Antibody Fv variants against Streptomyces HPr

The target was HPr from Streptomyces, a phosphocarrier protein of the bacterial phosphotransferase system. Its site comprised a helical face, the loop following it and neighbouring loop and helix residues.

Target sequence: MTDAPRAPLNTYYTEEQDIPTVERRLVVTEKAGLHARPAALFAQTAARYEGEVTVARSPEPADRPGAGREVSARSVLSLMTLNIRCGDEIVIRARGADGAEVVDALAAIAAPPPA

Starting Fv: VH: QVQLVQSGAEVKKPGSSVKVSCKASGGIFEGSGISWVRQAPGQGLEWMGWIIPLGGLTNYAQKFQGRVIITADESSNTAYMELNSLKSEDTAVYYCAKEHVEEIGDSQKKNTRALAIWGQGTMVTVSS VL: DIVLTQTPLSLPVSLGDQASISCRSSQSLVGSGGNNRLHWYLQKPGQSPKLLIYKASNRDSGVPDRFSGSGSGTDFTLKISRVEAEDLGVYFCSQGSGFIPLTFGAGTKLELK

Predicted complex (target, then binder):
């Protein structure tokens, strides 16, 4: 798990103001994609982040249901509706100054570093 | 109702190690992390680390980094805390505690990091 | 690490008194979702701690309504409107969010005069 910070810390916001969003685009290398056990781990990890965190699967030419739709990373059910497989591109977004840590943790589940 | 049952009291010599178990009964760890917290006699609470049992992700307090190992066995609903190179200052009651998870609608959960359910504690005495 | 400072460290009371305990944080505890990430526990003599209040003001299930939490940012208060014998013990505040280390205040001992 990488811990590189990407956004300022200790900044106070209202939900109605511009809030920094940490974004990560990556190709899923987890062999099971984001189904079953990897989906559960993804959701439990996302659940630790107090702010909003979402994921979307990028469209592909012969598209499957779920492409382009942005869902909460905290919902296993919603994650499974995205039909994310190994090789798919996803975008993870976390709203808030502390978002880099959750984004890094989620990325490591979807695309684990080489052993 | 989930309950956390810990292994029994231990007496250890300086330089040795201790491994305390924490078993969930009446349910499973599902949806939350487990923290380990200790309390020296007459003292306050000191957080040692947490584990997300699904996947085994851990984080340790800096004071214990290199001496503590926290693990979990999903199949037995048991978490473990091992503390190495024991000193007399490690004499304390060691607690496991399950993190609080709230449902926020639309099949979403949040972990508030409050410690909702605590084990009964395990006294570890380190004396020469 | 975020430091939590509790005052007072000892609070002598008579049964029926109102009690007020302060917890101050070295950093704001307002999370990205707008919630205050401060929690309160009671540890009765010889017992494990029990959660009372989570996210500054939410009572855990089964906690009597004479307990209330308030505050925001760095300053938080736990109040007991009418102290009963079962309320005696040590009160701890804690903070934690996401992946950062959990920390506790030093505790406030609520005891009879």

All structures and outcomes here were computed, and none was measured. Numbering is sequential along each chain. Binder residues are marked heavy or light, and unmarked residues belong to the target. Each variant was built on and compared with the reference, the best design up to that point.

The first variant changed light G to Y at position 31 and light G to V at position 98. Light G31 had grazed E50, while light G98 had hydrogen-bonded to R48 through its backbone. With these mutations, the complex was predicted to be far less stable. No reliable pose emerged. A branched valine may have crowded the close backbone approach to R48, though neither mutation was tested alone.

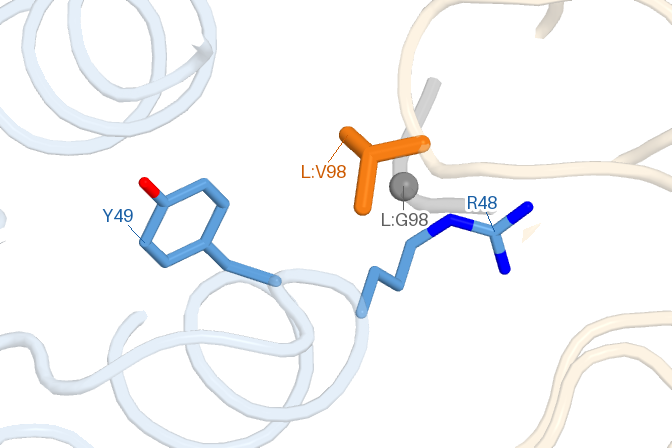
Light G to V at position 98, overlaid on the earlier pose near R48 and Y49, with the old side chain gray, the new one orange and target residues blue. Each close-up shows one of several predicted models, with close polar atoms joined by dashes; the text goes by what most predictions agree on, which may be fewer bonds.

Next came heavy L to F at position 57, which had no stable contact, and light S to Y at position 32, which had hydrogen-bonded to Y49 and E50. The pair probably impaired binding severely, according to the model. The Fv could not be placed with confidence, perhaps because tyrosine was too large for the serine's place against the loop.

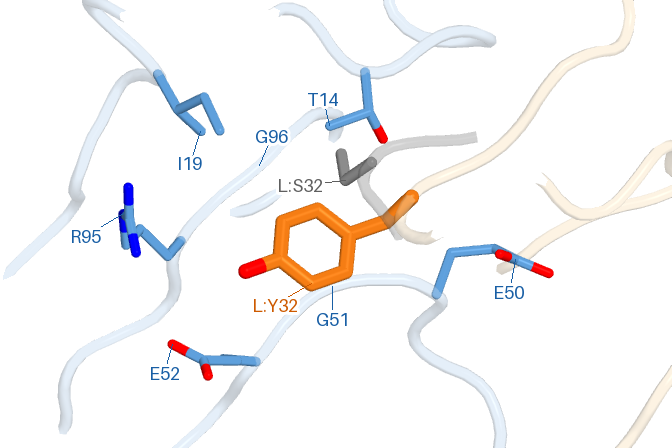
Light S to Y at position 32, with E50, G51, R95 and G96.

Heavy E to W at position 99 was paired with light S to T at position 97. The glutamate had formed a salt bridge with R48, and the serine had brushed R48 and E50. The computed verdict was strongly destabilizing. The pose was uncertain, but replacing the arginine's charge partner with a bulky ring was the likelier cause.

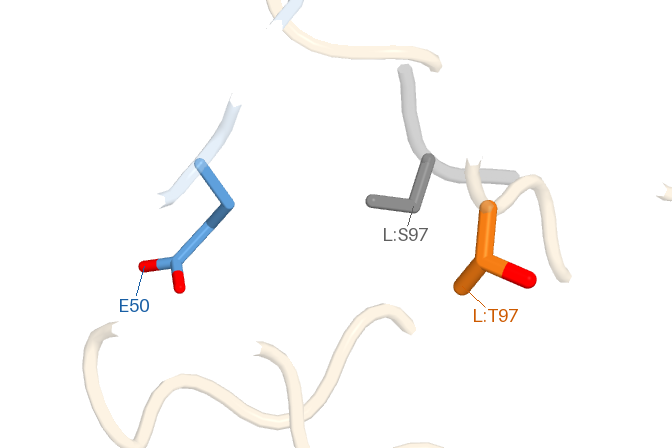
Light S to T at position 97, overlaid on the earlier pose near E50.

Another variant combined heavy N to L at position 111 with light G to N at position 31, beside E50. Heavy N111 had rested on R48 and shared a backbone hydrogen bond with A47. The predicted effect was sharply affinity-reducing, and no dependable pose resulted. Leucine may have suited this polar spot poorly, or disturbed the loop shape behind the backbone bond.

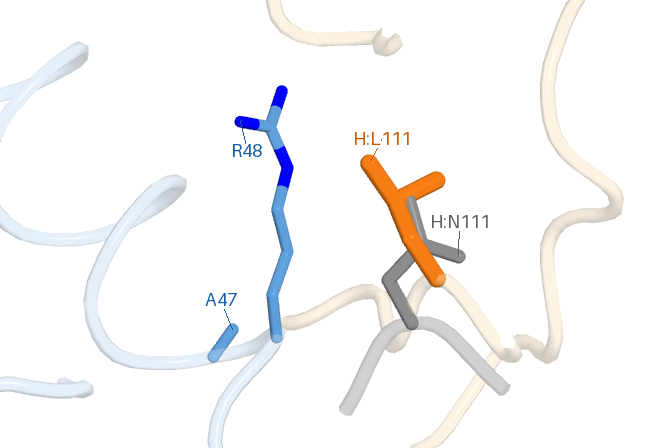
Heavy N to L at position 111, with A47 and R48.

In CDR-H3, heavy S to L at position 107 accompanied heavy K to H at position 110. The serine had skimmed R74, S75 and L77. The lysine had formed a salt bridge and a hydrogen bond with E50, but lay against the like-charged R74. The pair was scored as about neutral in the model and was not kept. Leucine remained peripheral, histidine packed on E50, and light S32 and light G33 lost backbone bonds to E50. Relief of repulsion may have offset the lost bonds.

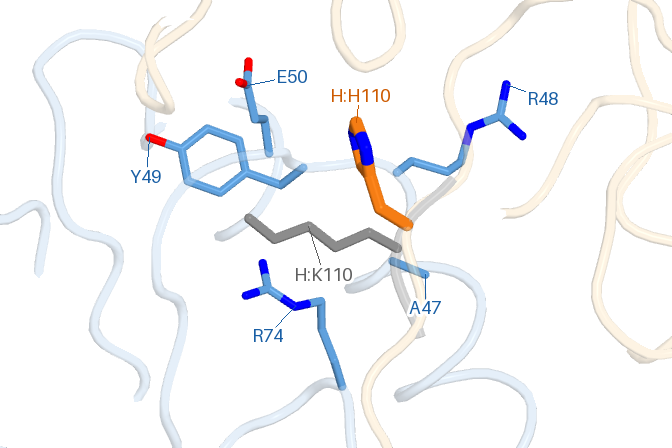
Heavy K to H at position 110, with E50 and R74.

Heavy Q to F at position 108 came with light V to L at position 30. The glutamine had hydrogen-bonded to S72 and packed on S72 and R74, whereas the valine had no lasting contact. This variant seemed, by prediction, to bind far more weakly than the reference. Its placement was unresolved, possibly because phenylalanine could not supply the hydrogen bond.

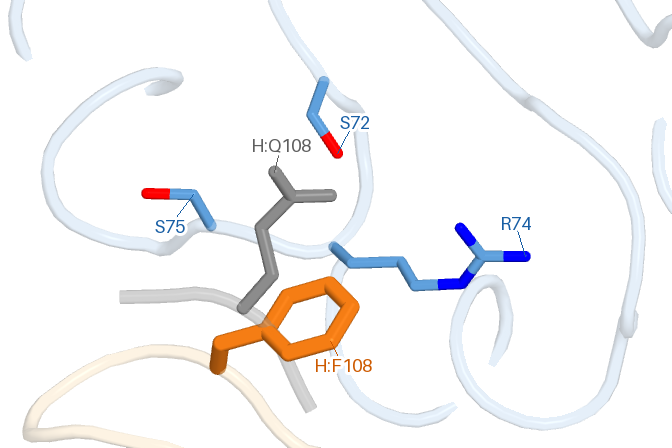
Heavy Q to F at position 108, with S72, R74 and S75.

The next mutations were heavy I to L at position 52, which had packed on R48, and light S to D at position 28, which had no steady contact. With both, the complex was expected to be more stable, and this became the reference. Leucine reached Q44 as well as R48, while aspartate stayed off the target. Moving the side-chain branch outward plausibly improved the fit to the helix, although a contribution from the added charge could not be excluded.

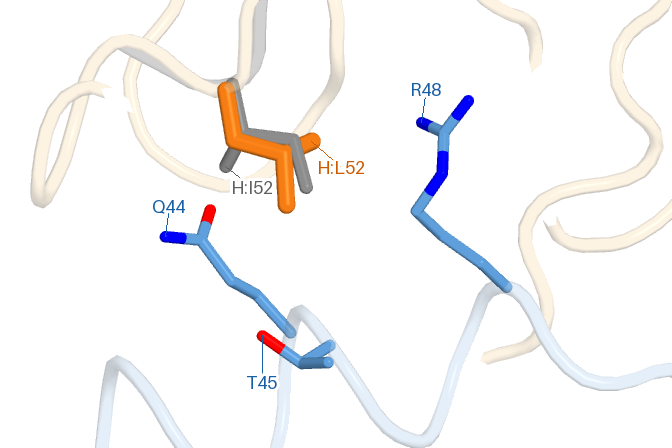
Heavy I to L at position 52, with Q44, T45 and R48.

Heavy L to I at position 54 was combined with heavy S to R at the peripheral position 107. The leucine had covered R37, A40 and L41, with a backbone bond to Q44. In the model, this probably impaired binding greatly. The pose shifted, isoleucine held only a backbone bond to R37, and light CDR-L1 lost backbone bonds to E50. The new arginine scarcely engaged the target and may have been repelled by R74.

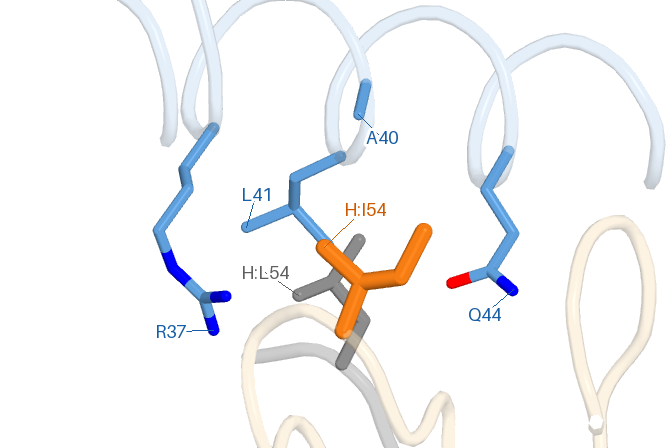
Heavy L to I at position 54, with R37, A40, L41 and Q44.

Heavy I to R at position 104 and heavy D to I at position 106 replaced residues that had only grazed R74 and S75, respectively. The prediction was strongly destabilizing for binding. Neither new residue made steady contact, and heavy Q108 lost its packing on S72 and its hold on R74. Adding a positive charge and removing a negative one near R74 may have displaced the loop.

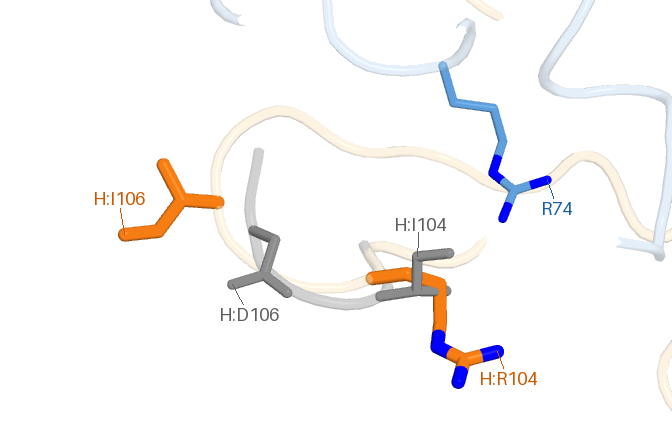
Heavy D to I at position 106 and I to R at position 104, with R74.

Heavy G to Q at position 31, at the edge of Q44, was joined by light F to G at position 99. The phenylalanine had packed among T45, R48, E101, V102 and A105. The pair was annotated as affinity-reducing by prediction. Glutamine stayed marginal, and glycine offered only a backbone bond to E101. New heavy-chain contacts with R37, L41 and Q44 apparently did not make up for the missing ring and the bonds lost by heavy Q108 and light S32.

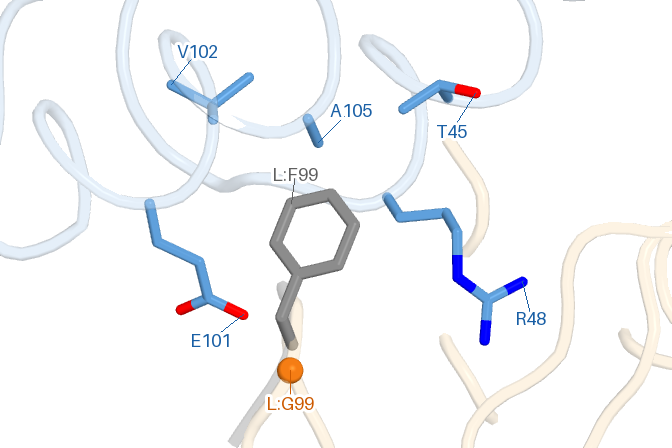
Light F to G at position 99, with T45, R48, E101, V102 and A105.

Heavy L to M at position 54, on the R37 to Q44 stretch, was tried with light G to K at position 33, whose backbone had bonded to E50. The computed result was a loss. Methionine packed on A40, L41 and Q44 but left R37. Lysine found no partner, and light S32 lost bonds to Y49, E50 and D98, suggesting that CDR-L1 had loosened.

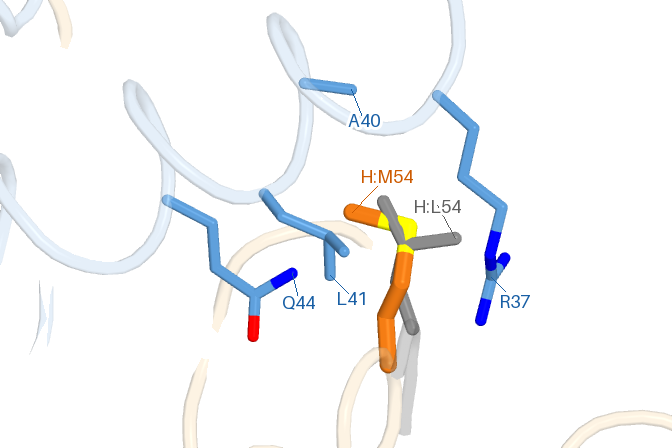
Heavy L to M at position 54, with R37, A40, L41 and Q44.

Heavy D to S at position 106, near S75, went with light G to S at position 33, bonded to E50. The variant appeared to bind less strongly than the reference in the model. The heavy serine stayed marginal. The light serine hydrogen-bonded to and packed on E50, but light G34 lost its backbone bond there. The loop may have needed glycine's flexibility, or the removed acid may have mattered.

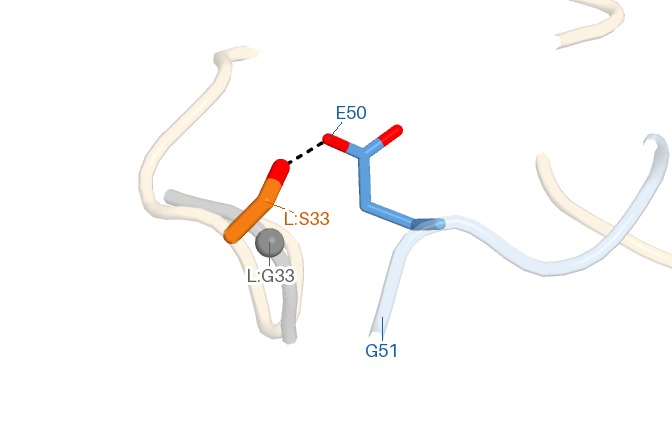
Light G to S at position 33, with E50 and G51.

Heavy L to I at position 52 was then paired with heavy S to G at position 107. The leucine had lain on Q44 and R48, and the serine at the rim near R74. With these changes, the predicted complex was far less stable. Isoleucine packed on T45 and R48, and light-chain bonds to R48, Y49 and E50 disappeared despite a new salt bridge from light R37 to E50. This fitted a preference for leucine, though glycine might also have slackened CDR-H3.

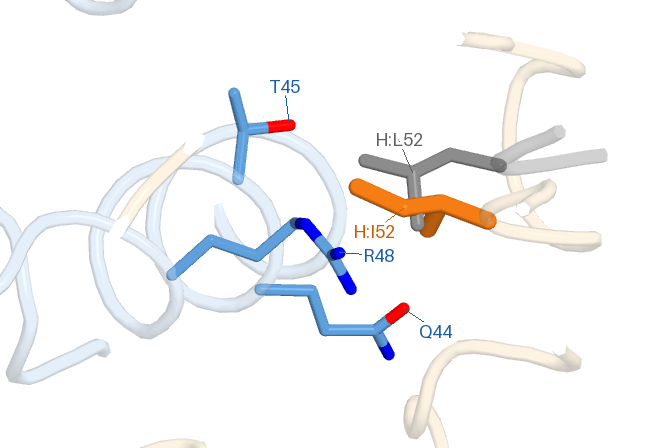
Heavy L to I at position 52, with Q44, T45 and R48.

Heavy L to I at position 54 returned alongside heavy K to Q at position 110. The leucine had contacted the R37 to Q44 stretch, and the lysine had sat between E50 and R74. The pair was predicted to improve binding and became the reference. Isoleucine packed on A40, L41 and Q44, with a backbone bond to R37, and heavy L52 traded R48 for L41. Glutamine packed on E50 without bringing a positive charge to R74. Since the same isoleucine had fared badly with heavy R107, its accompanying mutation evidently mattered, plausibly through charge.

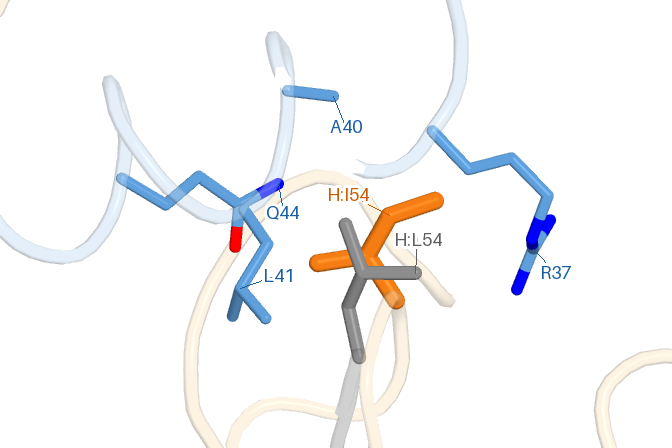
Heavy L to I at position 54, with R37, A40, L41 and Q44.

Heavy F to I at position 29, which had no steady contact, came with light I to S at position 100, which had brushed E101. The computed verdict was stabilizing, and both were carried into a new reference. Neither new residue held the target, although light G31 gained a backbone bond to E50. The contacts did not clearly explain the gain.

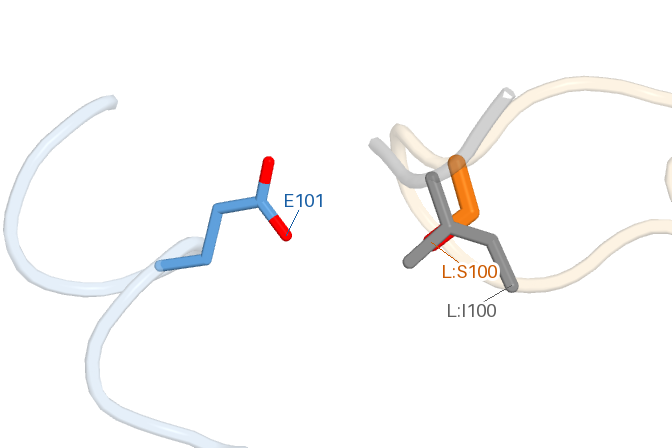
Light I to S at position 100, with E101.

Heavy E to S at position 30 was combined with heavy L to P at position 52. The glutamate's backbone had bonded to Q44, and the leucine had packed on L41 and Q44. The expected effect was strongly affinity-reducing, with no trustworthy pose. Proline may have both removed packing and distorted CDR-H2.

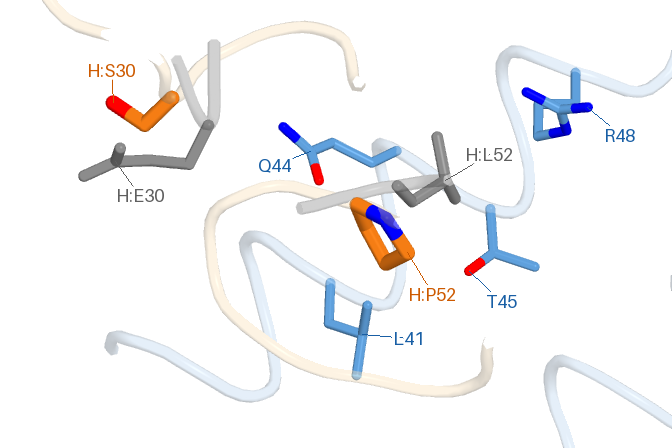
Heavy L to P at position 52 and E to S at position 30, with L41, Q44, T45 and R48.

Light G to R at position 31, whose backbone had bonded to E50, accompanied light F to L at position 99, which had packed between the helices. The predicted result was about neutral, so the reference stayed. Arginine made no lasting contact, while leucine packed on R48, Y49, E101 and V102 amid gains and losses elsewhere. A sizeable aliphatic side chain could apparently stand in for the ring.

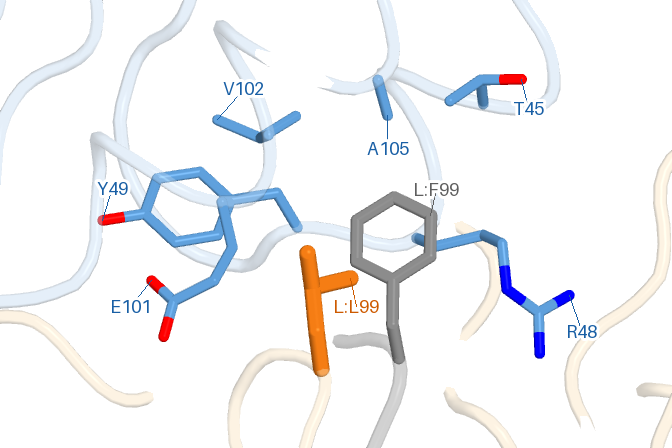
Light F to L at position 99, with R48, Y49, E101 and V102.

The best design carried heavy I29, L52, I54 and Q110 with light D28 and S100. It was predicted to bind far better than the start, with a confidently modelled interface.

Final Fv: VH: QVQLVQSGAEVKKPGSSVKVSCKASGGIIEGSGISWVRQAPGQGLEWMGWILPIGGLTNYAQKFQGRVIITADESSNTAYMELNSLKSEDTAVYYCAKEHVEEIGDSQKQNTRALAIWGQGTMVTVSS VL: DIVLTQTPLSLPVSLGDQASISCRSSQDLVGSGGNNRLHWYLQKPGQSPKLLIYKASNRDSGVPDRFSGSGSGTDFTLKISRVEAEDLGVYFCSQGSGFSPLTFGAGTKLELK

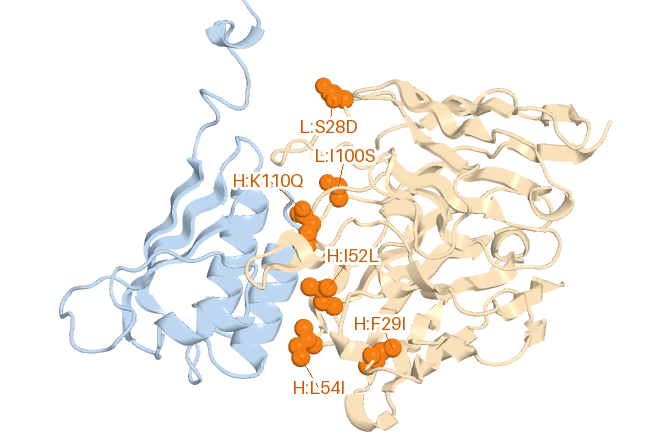
The final complex, with the target pale blue, the binder pale orange and side chains that differ from the start as orange spheres.

The predictions favored branched hydrophobic residues at heavy 52 and 54 against L41 and Q44, and a large hydrophobic residue at light 99 against V102 and its neighbours. R48 was held by the acidic heavy E99, the aromatic heavy W50, heavy N111 and the backbone of light G98, while heavy E74 paired with R37. The loops favored polar partners, with glutamine at heavy 108 and 110 and a small serine and glycines at light 32 to 34 near E50. Because mutations came in pairs, the cautions remained inferences: avoid extra positive charge near R74, bulk at light 32 or 98, proline at heavy 52, and hydrophobic replacements at heavy 99, 108 or 111.